User: The target is a DUF4065 domain-containing protein from Bacillota.

Target sequence: MGNEYNVLDIAKYVIYYCTKKGYLITNLKLQKILYFIQAIFLVNTGSPCFKEEIEAWDFGPVVPEVYHEYKFFGNSNIFLEDEDIPYINKEDKKLMKSMIDECSDYSAAELVSLTHKQAPWKKAYKKYYNNVISKESIREYFED

Starting nanobody, numbered sequentially along the chain: EVQLVESGGGLVQAGGSLRLSCVASGINIWFREFAWYRQPPGNERDWVATIQAKDTDYADSVKGRFTVSRDNAKNTLYLQMNSLEPEDTATYYCWDDLKKIWGQGTLVTVSS

Co-folded model of the target and the binder:
Amino acid sequence: MGNEYNVLDIAKYVIYYCTKKGYLITNLKLQKILYFIQAIFLVNTGSPCFKEEIEAWDFGPVVPEVYHEYKFFGNSNIFLEDEDIPYINKEDKKLMKSMIDECSDYSAAELVSLTHKQAPWKKAYKKYYNNVISKESIREYFED
Amino acid sequence: EVQLVESGGGLVQAGGSLRLSCVASGINIWFREFAWYRQPPGNERDWVATIQAKDTDYADSVKGRFTVSRDNAKNTLYLQMNSLEPEDTATYYCWDDLKKIWGQGTLVTVSS
Repeated sequence: MGNEYNVLDIAKYVIYYCTKKGYLITNLKLQKILYFIQAIFLVNTGSPCFKEEIEAWDFGPVVPEVYHEYKFFGNSNIFLEDEDIPYINKEDKKLMKSMIDECSDYSAAELVSLTHKQAPWKKAYKKYYNNVISKESIREYFED
Repeated sequence: EVQLVESGGGLVQAGGSLRLSCVASGINIWFREFAWYRQPPGNERDWVATIQAKDTDYADSVKGRFTVSRDNAKNTLYLQMNSLEPEDTATYYCWDDLKKIWGQGTLVTVSS
């Protein structure tokens, strides 16, 4: 069986880890982190982290289900102190932490700018459309 | 802590080739933007090439002769320099724009 998680559980874990580490995170930055987590899973494990689709929006890749879950926060930072933390196996958690740590060096705007320059978003993006960024296009771009 | 270490420089005859390496530590090169610069003797540093994942860009003076690439498993960036000319003589530097970090540089001398 693949290591597929529910994307809302992954989003919750990302926010929890950021809170614990003191990394500030908004809904916008959360979307970019989820995109890069999916990318590293596709490249390093050969399987997606989550099955939910990623779409090409004006401000980069977005997982719509997660966007809508946290849109109440607007541009505010999101925190999760100590609640029902989803189960993620040890090896997958290491991979997620590594990617979250790396993304913490960037602002949300910097991550948006990176994704705008990269083929997966560029090839999928069309103004007024929410085209899917396919898992294969992501894998092809980031693999060696 | 972030470090960039260049190697592979040396003396080469005009028309020859060299491959420079930049080993990164403390950061992951996977999707991060890096650049190569060069400083000819007595001159300022000039931009040579930029790489972000598979996206590359080159200065006009090196386009078609130089190729930038990466090996994620080794956390290493490469600059393949072909058809070298005496004007390519410089100290070559790897640059992480986000952290504003230079490597120590590696000297390339192209003799006629």

Advisor: All structures and effects here are computed, by comparing predicted interfaces, and none is measured.

User: What does Q52L do in the first trial?

Advisor: Predicted binding is about the same. Binder Gln52, in CDR2, hydrogen-bonds to target Tyr141 through its backbone, which leucine can do too. Leucine adds packing against target Leu114, Lys117 and Gln118, to no evident benefit. The starting nanobody remains the parent sequence.

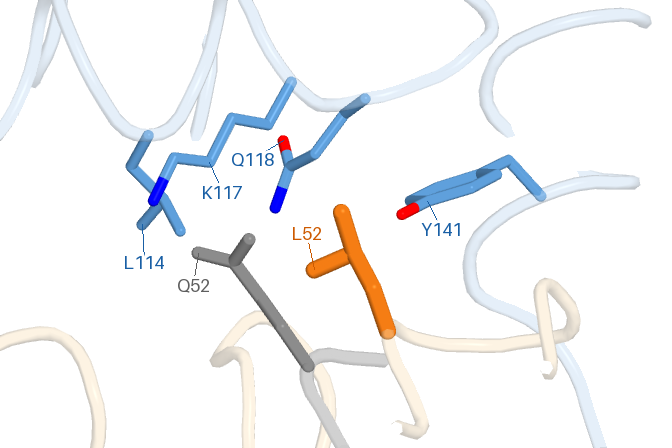
Q52L near target Leu114, Lys117, Gln118 and Tyr141, with the old side chain gray, the new one orange and the target blue. The close-ups each come from a single predicted structure, whose polar contacts are dashed; a bond that most other predictions lack is treated as absent in the text.

User: What about K54Y+L98F?

Advisor: Predicted binding is far weaker. In the parent sequence, Lys54 in CDR2 rests on target Tyr141 and hydrogen-bonds to the Glu140 backbone, while Leu98 in CDR3 lies against target Asp105 and Tyr106. The variant cannot be placed reliably, so it is unclear which aromatic ring is at fault.

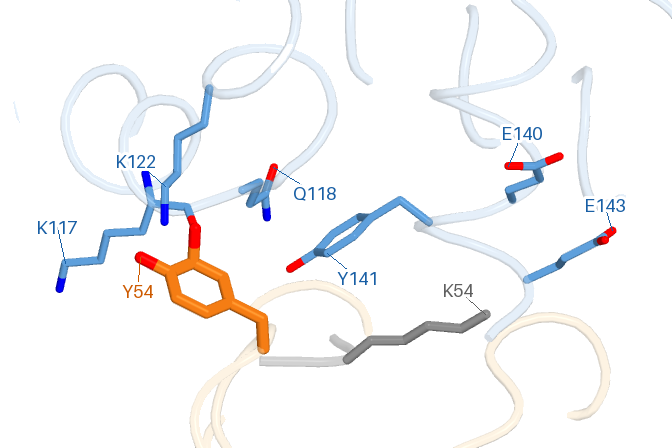
K54Y with target Glu140, Tyr141 and Glu143.

User: And R32P+D55Y+L98Q?

Advisor: The trio weakens predicted binding. Proline removes the salt bridges from Arg32 in CDR1 to target Glu102 and Asp105, and binder Tyr55 lacks aspartate's hydrogen bond to target Tyr141. Binder Gln98 bonds to the target's Glu110 backbone, but other polar links disappear. No single mutation can be blamed.

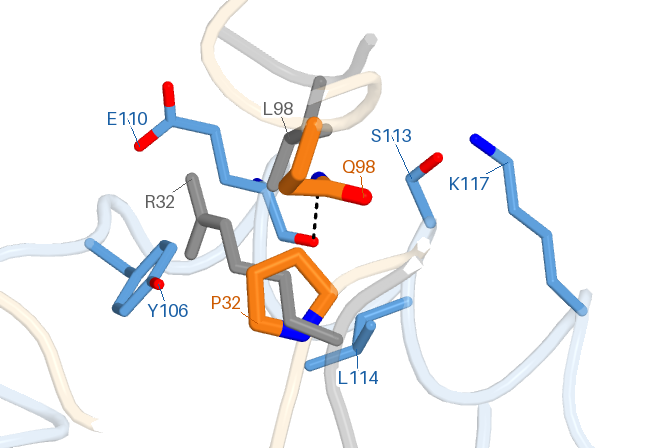
L98Q and R32P near target Tyr106, Glu110 and Leu114, with the old binder overlaid on the new pose.

User: What happens with R32V?

Advisor: Predicted binding hardly changes, although both salt bridges go and valine only grazes target Leu114. New contacts may compensate, including binder Phe31 against target Cys103. The arginine seems dispensable in this setting, though the parent sequence keeps it.

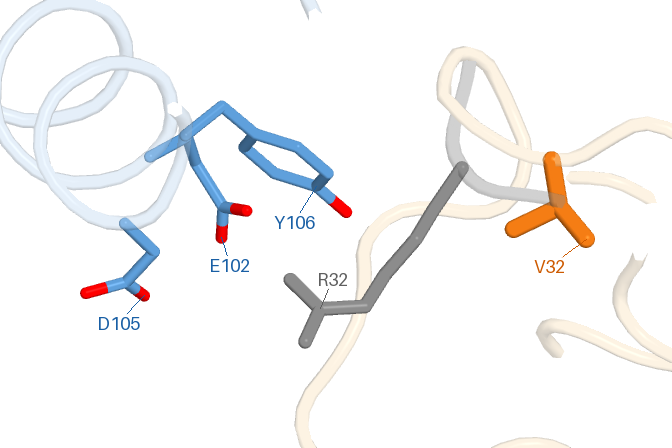
R32V beside target Glu102, Asp105 and Tyr106.

User: How does F31G+A53R fare?

Advisor: It gives weaker predicted binding, with no dependable pose. Binder Phe31 in CDR1 normally sits among target Phe36, Met99, Glu102, Tyr106, Leu114 and Phe142, and glycine would leave that largely hydrophobic pocket empty. Arginine also puts bulk and charge where binder Ala53 meets target Tyr141. Either could hurt.

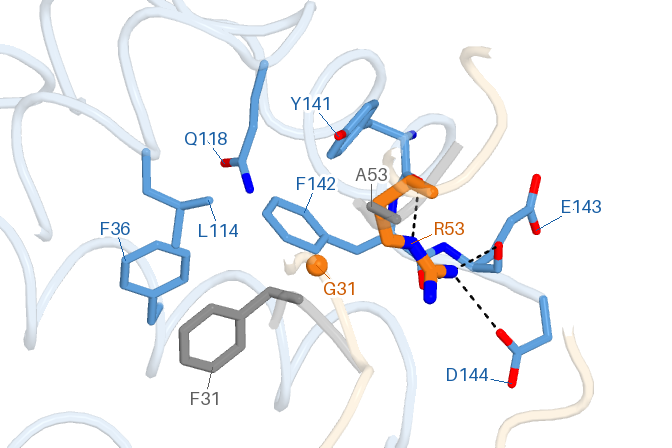
F31G and A53R near target Phe36, Leu114, Tyr141 and Phe142.

User: And F31P alone?

Advisor: Predicted binding is weaker, and the pose is again uncertain. This isolates binder position 31: proline probably fills too little of the pocket, and may also distort the loop.

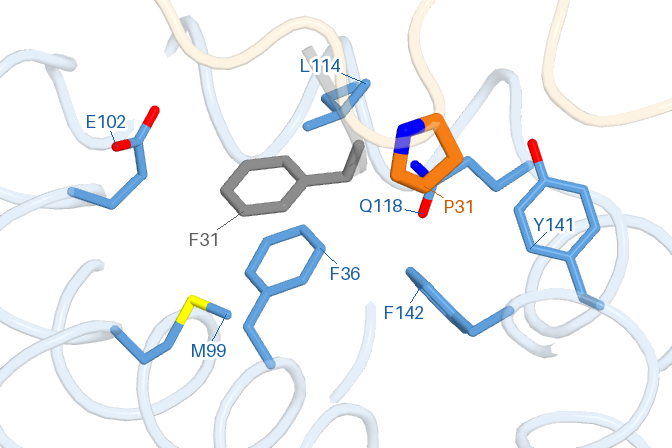
F31P among target Phe36, Met99, Leu114 and Phe142.

User: What does F31M+D55S do?

Advisor: The pair leaves predicted binding roughly level. Binder Met31 still reaches target Phe36, Glu102 and Tyr106 and adds a backbone hydrogen bond to Gln118, suggesting that a long, nonpolar side chain can stand in for the ring. Binder Ser55 loses hold of target Tyr141. Neither mutation is kept.

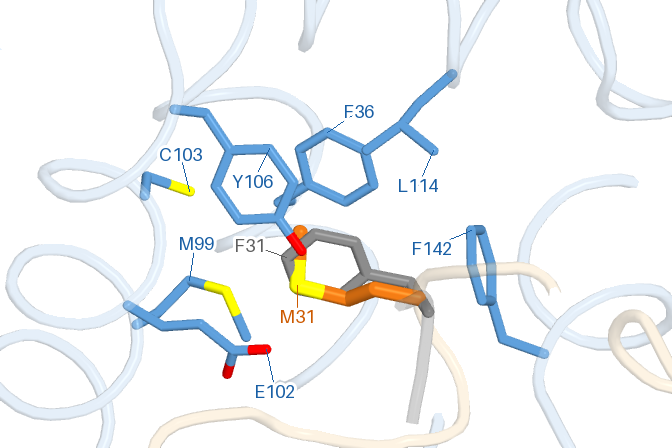
F31M among target Phe36, Glu102 and Tyr106.

User: What about D55E?

Advisor: There is no appreciable change in predicted binding. The longer acid in CDR2 still lies against target Tyr141 but loses the hydrogen bond, so that bond appears to matter little.

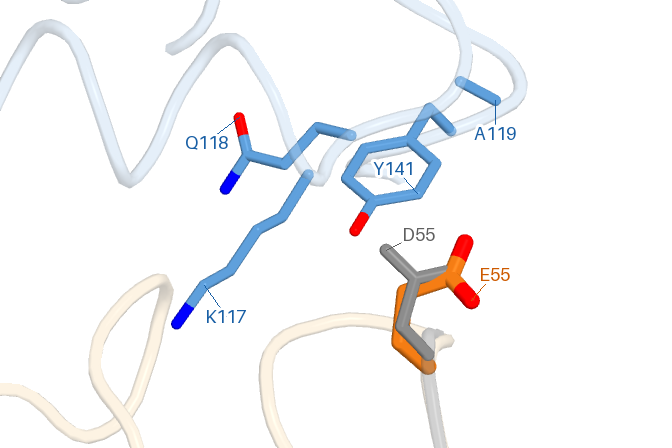
D55E beside target Tyr141.

User: And W30L+F31Y+Q52V?

Advisor: Predicted binding weakens, and the nanobody shifts. Trp30 in CDR1 had covered target Ala39, Ile40, Val43, Met99 and Phe142. Binder Leu30 moves into the pocket Phe31 held, Tyr31 ends up by target Tyr141, Phe142 and Asp144, and Val52 makes only glancing contact. Leaving the tryptophan's hydrophobic patch is a plausible cost, though the mutations cannot be separated.

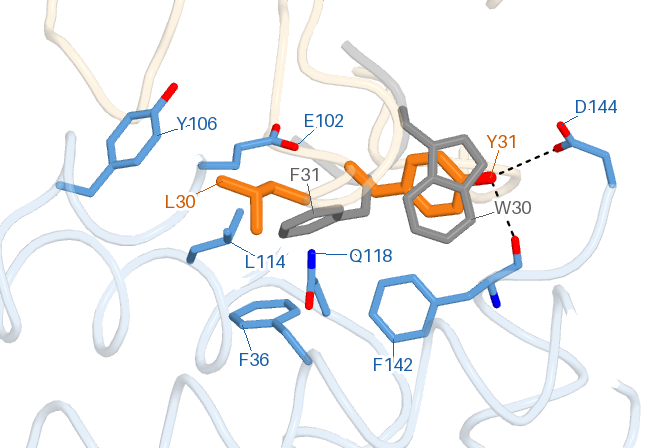
W30L and F31Y near target Phe36, Tyr106, Phe142 and Asp144, with the old binder overlaid on the new pose.

User: What comes of A53V+L98K?

Advisor: Predicted binding is stronger, and this becomes the parent sequence. Binder Val53 reaches target Phe142 as well as Tyr141, adding nonpolar contact. Binder Lys98 keeps leucine's packing on target Asp105 and Tyr106, while adding a hydrogen bond to the Asp105 backbone and a salt bridge to Glu110. Binder Phe31 also gains target Cys103 and Leu111. Both mutations suit their surroundings, so neither gets sole credit.

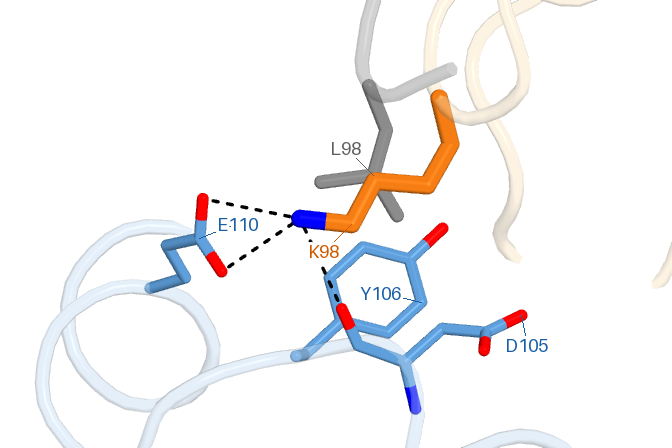
L98K with target Asp105, Tyr106 and Glu110.

User: What does F31Y do on that background?

Advisor: It makes predicted binding weaker. The added hydroxyl bonds to the target's Glu102 backbone, but the ring loses Cys103 and Leu111, and binder Trp30 loses target Val43. The pocket seems to accommodate a polar tip poorly, so phenylalanine stays.

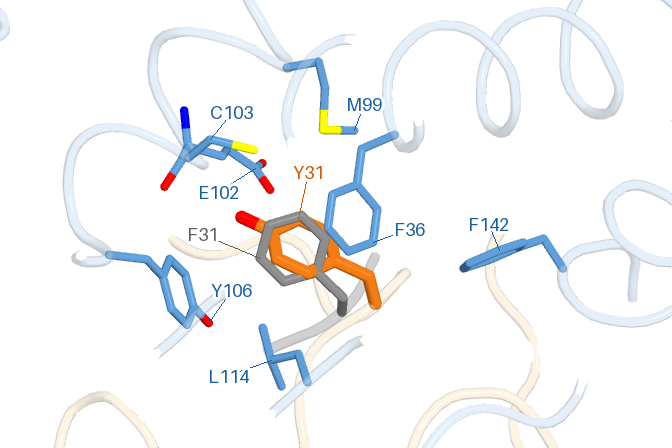
F31Y among target Phe36, Glu102, Cys103 and Tyr106.

User: How about R32N+K54N?

Advisor: Predicted binding comes out weaker. Binder Asn32 trades the salt bridges for hydrogen bonds to target Tyr106, and Asn54 leaves target Tyr141 for the Lys117 backbone. Binder Phe31 and Val53 also lose some hydrophobic packing. Since valine was tolerated at position 32, the lost salt bridges may not be the whole explanation.

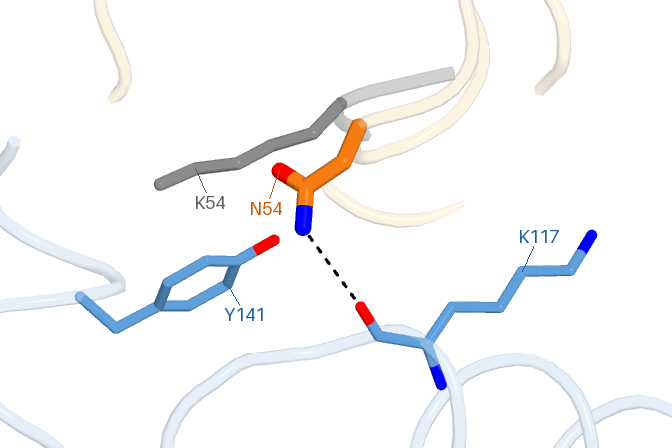
K54N near target Lys117 and Tyr141, with the old binder overlaid on the new pose.

User: And Q52F+V53I+K54I?

Advisor: Predicted binding is much weaker. These CDR2 positions had touched target Leu114, Tyr141 and Phe142. Three bulky hydrophobic residues in a row might crowd that surface or reshape the loop, but no reliable pose emerges to show the cause.

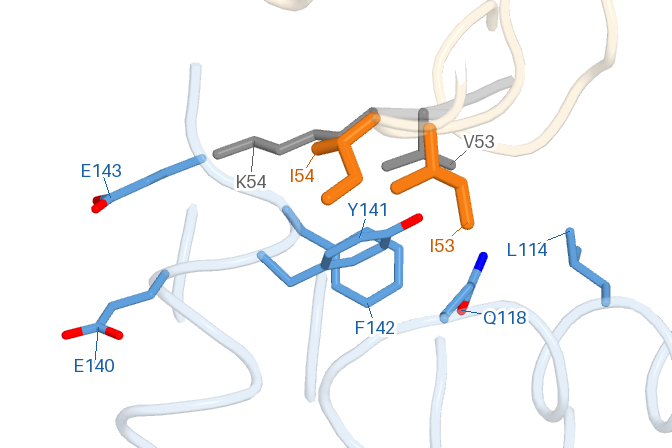
V53I and K54I near target Tyr141 and Phe142, with the variant overlaid on the earlier pose.

User: What does N28S do?

Advisor: It strengthens predicted binding and joins the parent sequence. Asn28 in CDR1 only brushed target Ile40, Ser98 and Glu102. Serine settles against Glu102 and hydrogen-bonds to it through the binder's backbone, perhaps because a smaller side chain lets the loop approach. Binder framework residue Arg70 also regains a salt bridge to target Asp144 that was lost with A53V+L98K.

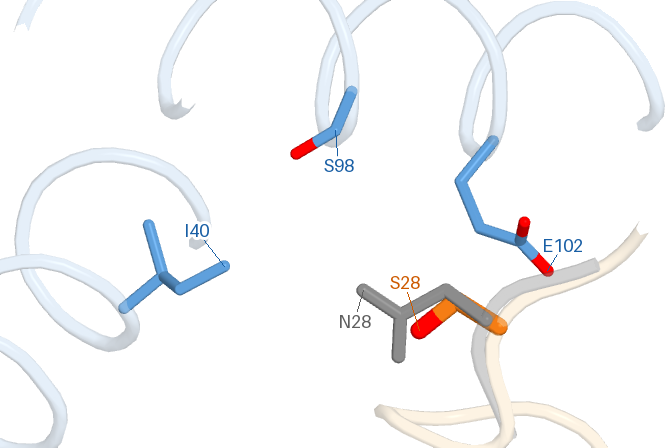
N28S near target Ile40, Ser98 and Glu102.

User: What about W30F+D97E+K99R?

Advisor: Predicted binding is stronger, and all three enter the parent sequence. Binder Phe30 covers the same target residues as tryptophan: Ala39, Ile40, Val43, Met99 and Phe142. In CDR3, Arg99 preserves lysine's salt bridge to target Asp105, and position 97 has no lasting contact with either acid. The contacts do not explain the gain or single out a mutation.

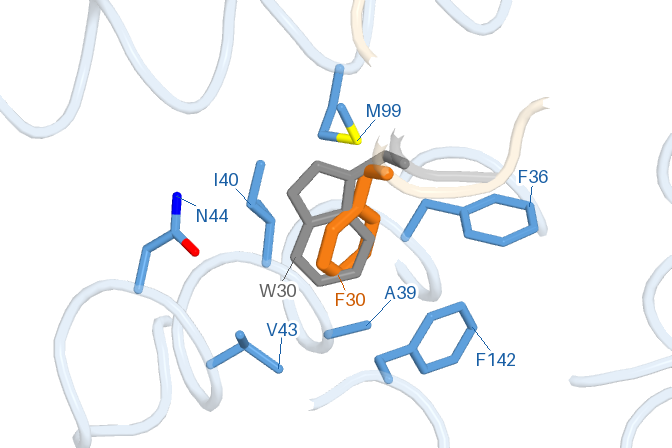
W30F against target Ala39, Ile40, Val43, Met99 and Phe142.

User: And K54Y by itself?

Advisor: Predicted binding is far weaker, with no trustworthy pose. Binder Lys54 had lain along target Tyr141 and hydrogen-bonded to the Glu143 backbone. A flexible, positive side chain probably suits this acidic stretch better than a rigid ring. This mutation alone could account for the earlier K54Y+L98F result.

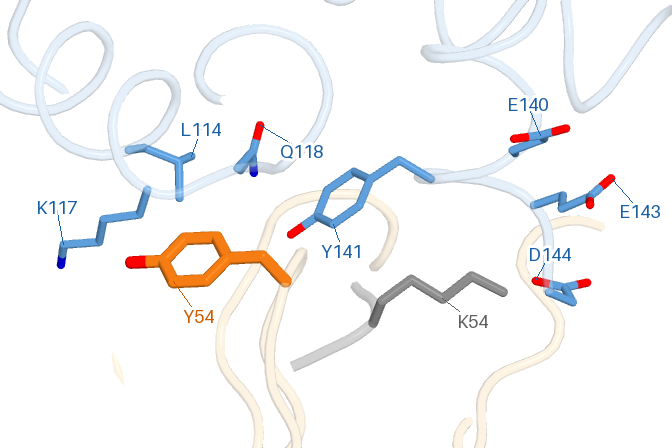
K54Y near target Glu140, Tyr141 and Glu143, with the variant overlaid on the earlier pose.

User: How does R32M+Q52N fare?

Advisor: The pair yields weaker predicted binding and is not kept. Binder Met32 still touches target Glu102 but cannot form salt bridges. Binder Asn52 gains hydrogen bonds to target Gln118 and Tyr141, yet Phe31 loses target Leu111 and Arg70 loses its salt bridge to Asp144. The cost may lie in these wider changes.

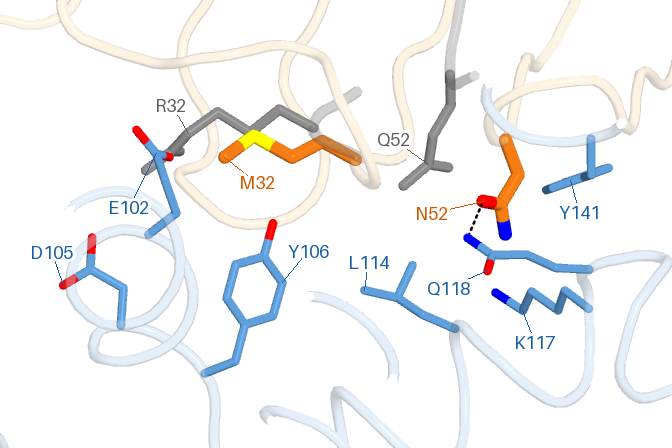
R32M and Q52N near target Glu102, Asp105, Gln118 and Tyr141.

User: Which design is best overall?

Advisor: The one carrying N28S+W30F+A53V+D97E+L98K+K99R. Its predicted binding is far stronger than the starting nanobody's, and its interface is confidently modelled.

Final sequence: EVQLVESGGGLVQAGGSLRLSCVASGISIFFREFAWYRQPPGNERDWVATIQVKDTDYADSVKGRFTVSRDNAKNTLYLQMNSLEPEDTATYYCWDEKRKIWGQGTLVTVSS

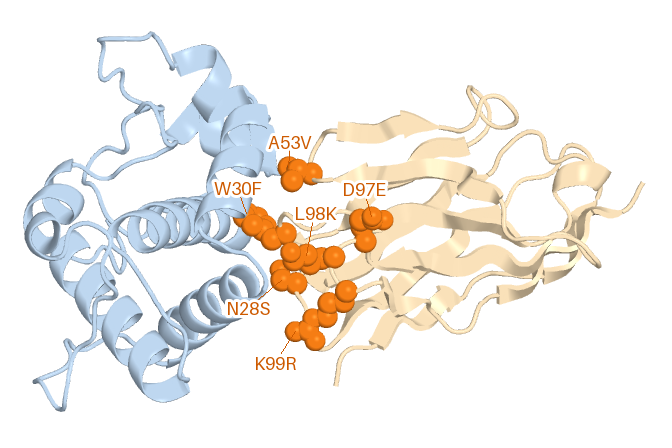
The final complex, with the target pale blue, the binder pale orange and the mutated side chains as orange spheres.

User: What does this target want from a binder?

Advisor: The predictions favor a hydrophobic core with charged edges. Binder position 30 suits an aromatic ring over target Ala39, Ile40, Val43, Met99 and Phe142. Position 31 suits phenylalanine in the pocket around target Phe36, Tyr106 and Leu114, with methionine tolerated in one pairing. Serine at binder 28 fits against target Glu102, and valine at 53 against Tyr141 and Phe142.

At the edges, the favored design sets binder Arg32, Lys98 and Arg99 against target Glu102, Asp105 and Glu110, although Arg32 was replaceable by valine in the starting nanobody. Binder Lys54, Arg70 and Asn72 hold the target's tail from Tyr141 to Asp144. Binder positions 52 and 55 tolerate some variation.

The predictions argue against proline, tyrosine and probably glycine at binder 31, tyrosine at 54, and a run of bulky hydrophobic residues in CDR2. They also suggest that an extra hydrogen bond is a poor trade when it disturbs the core's packing.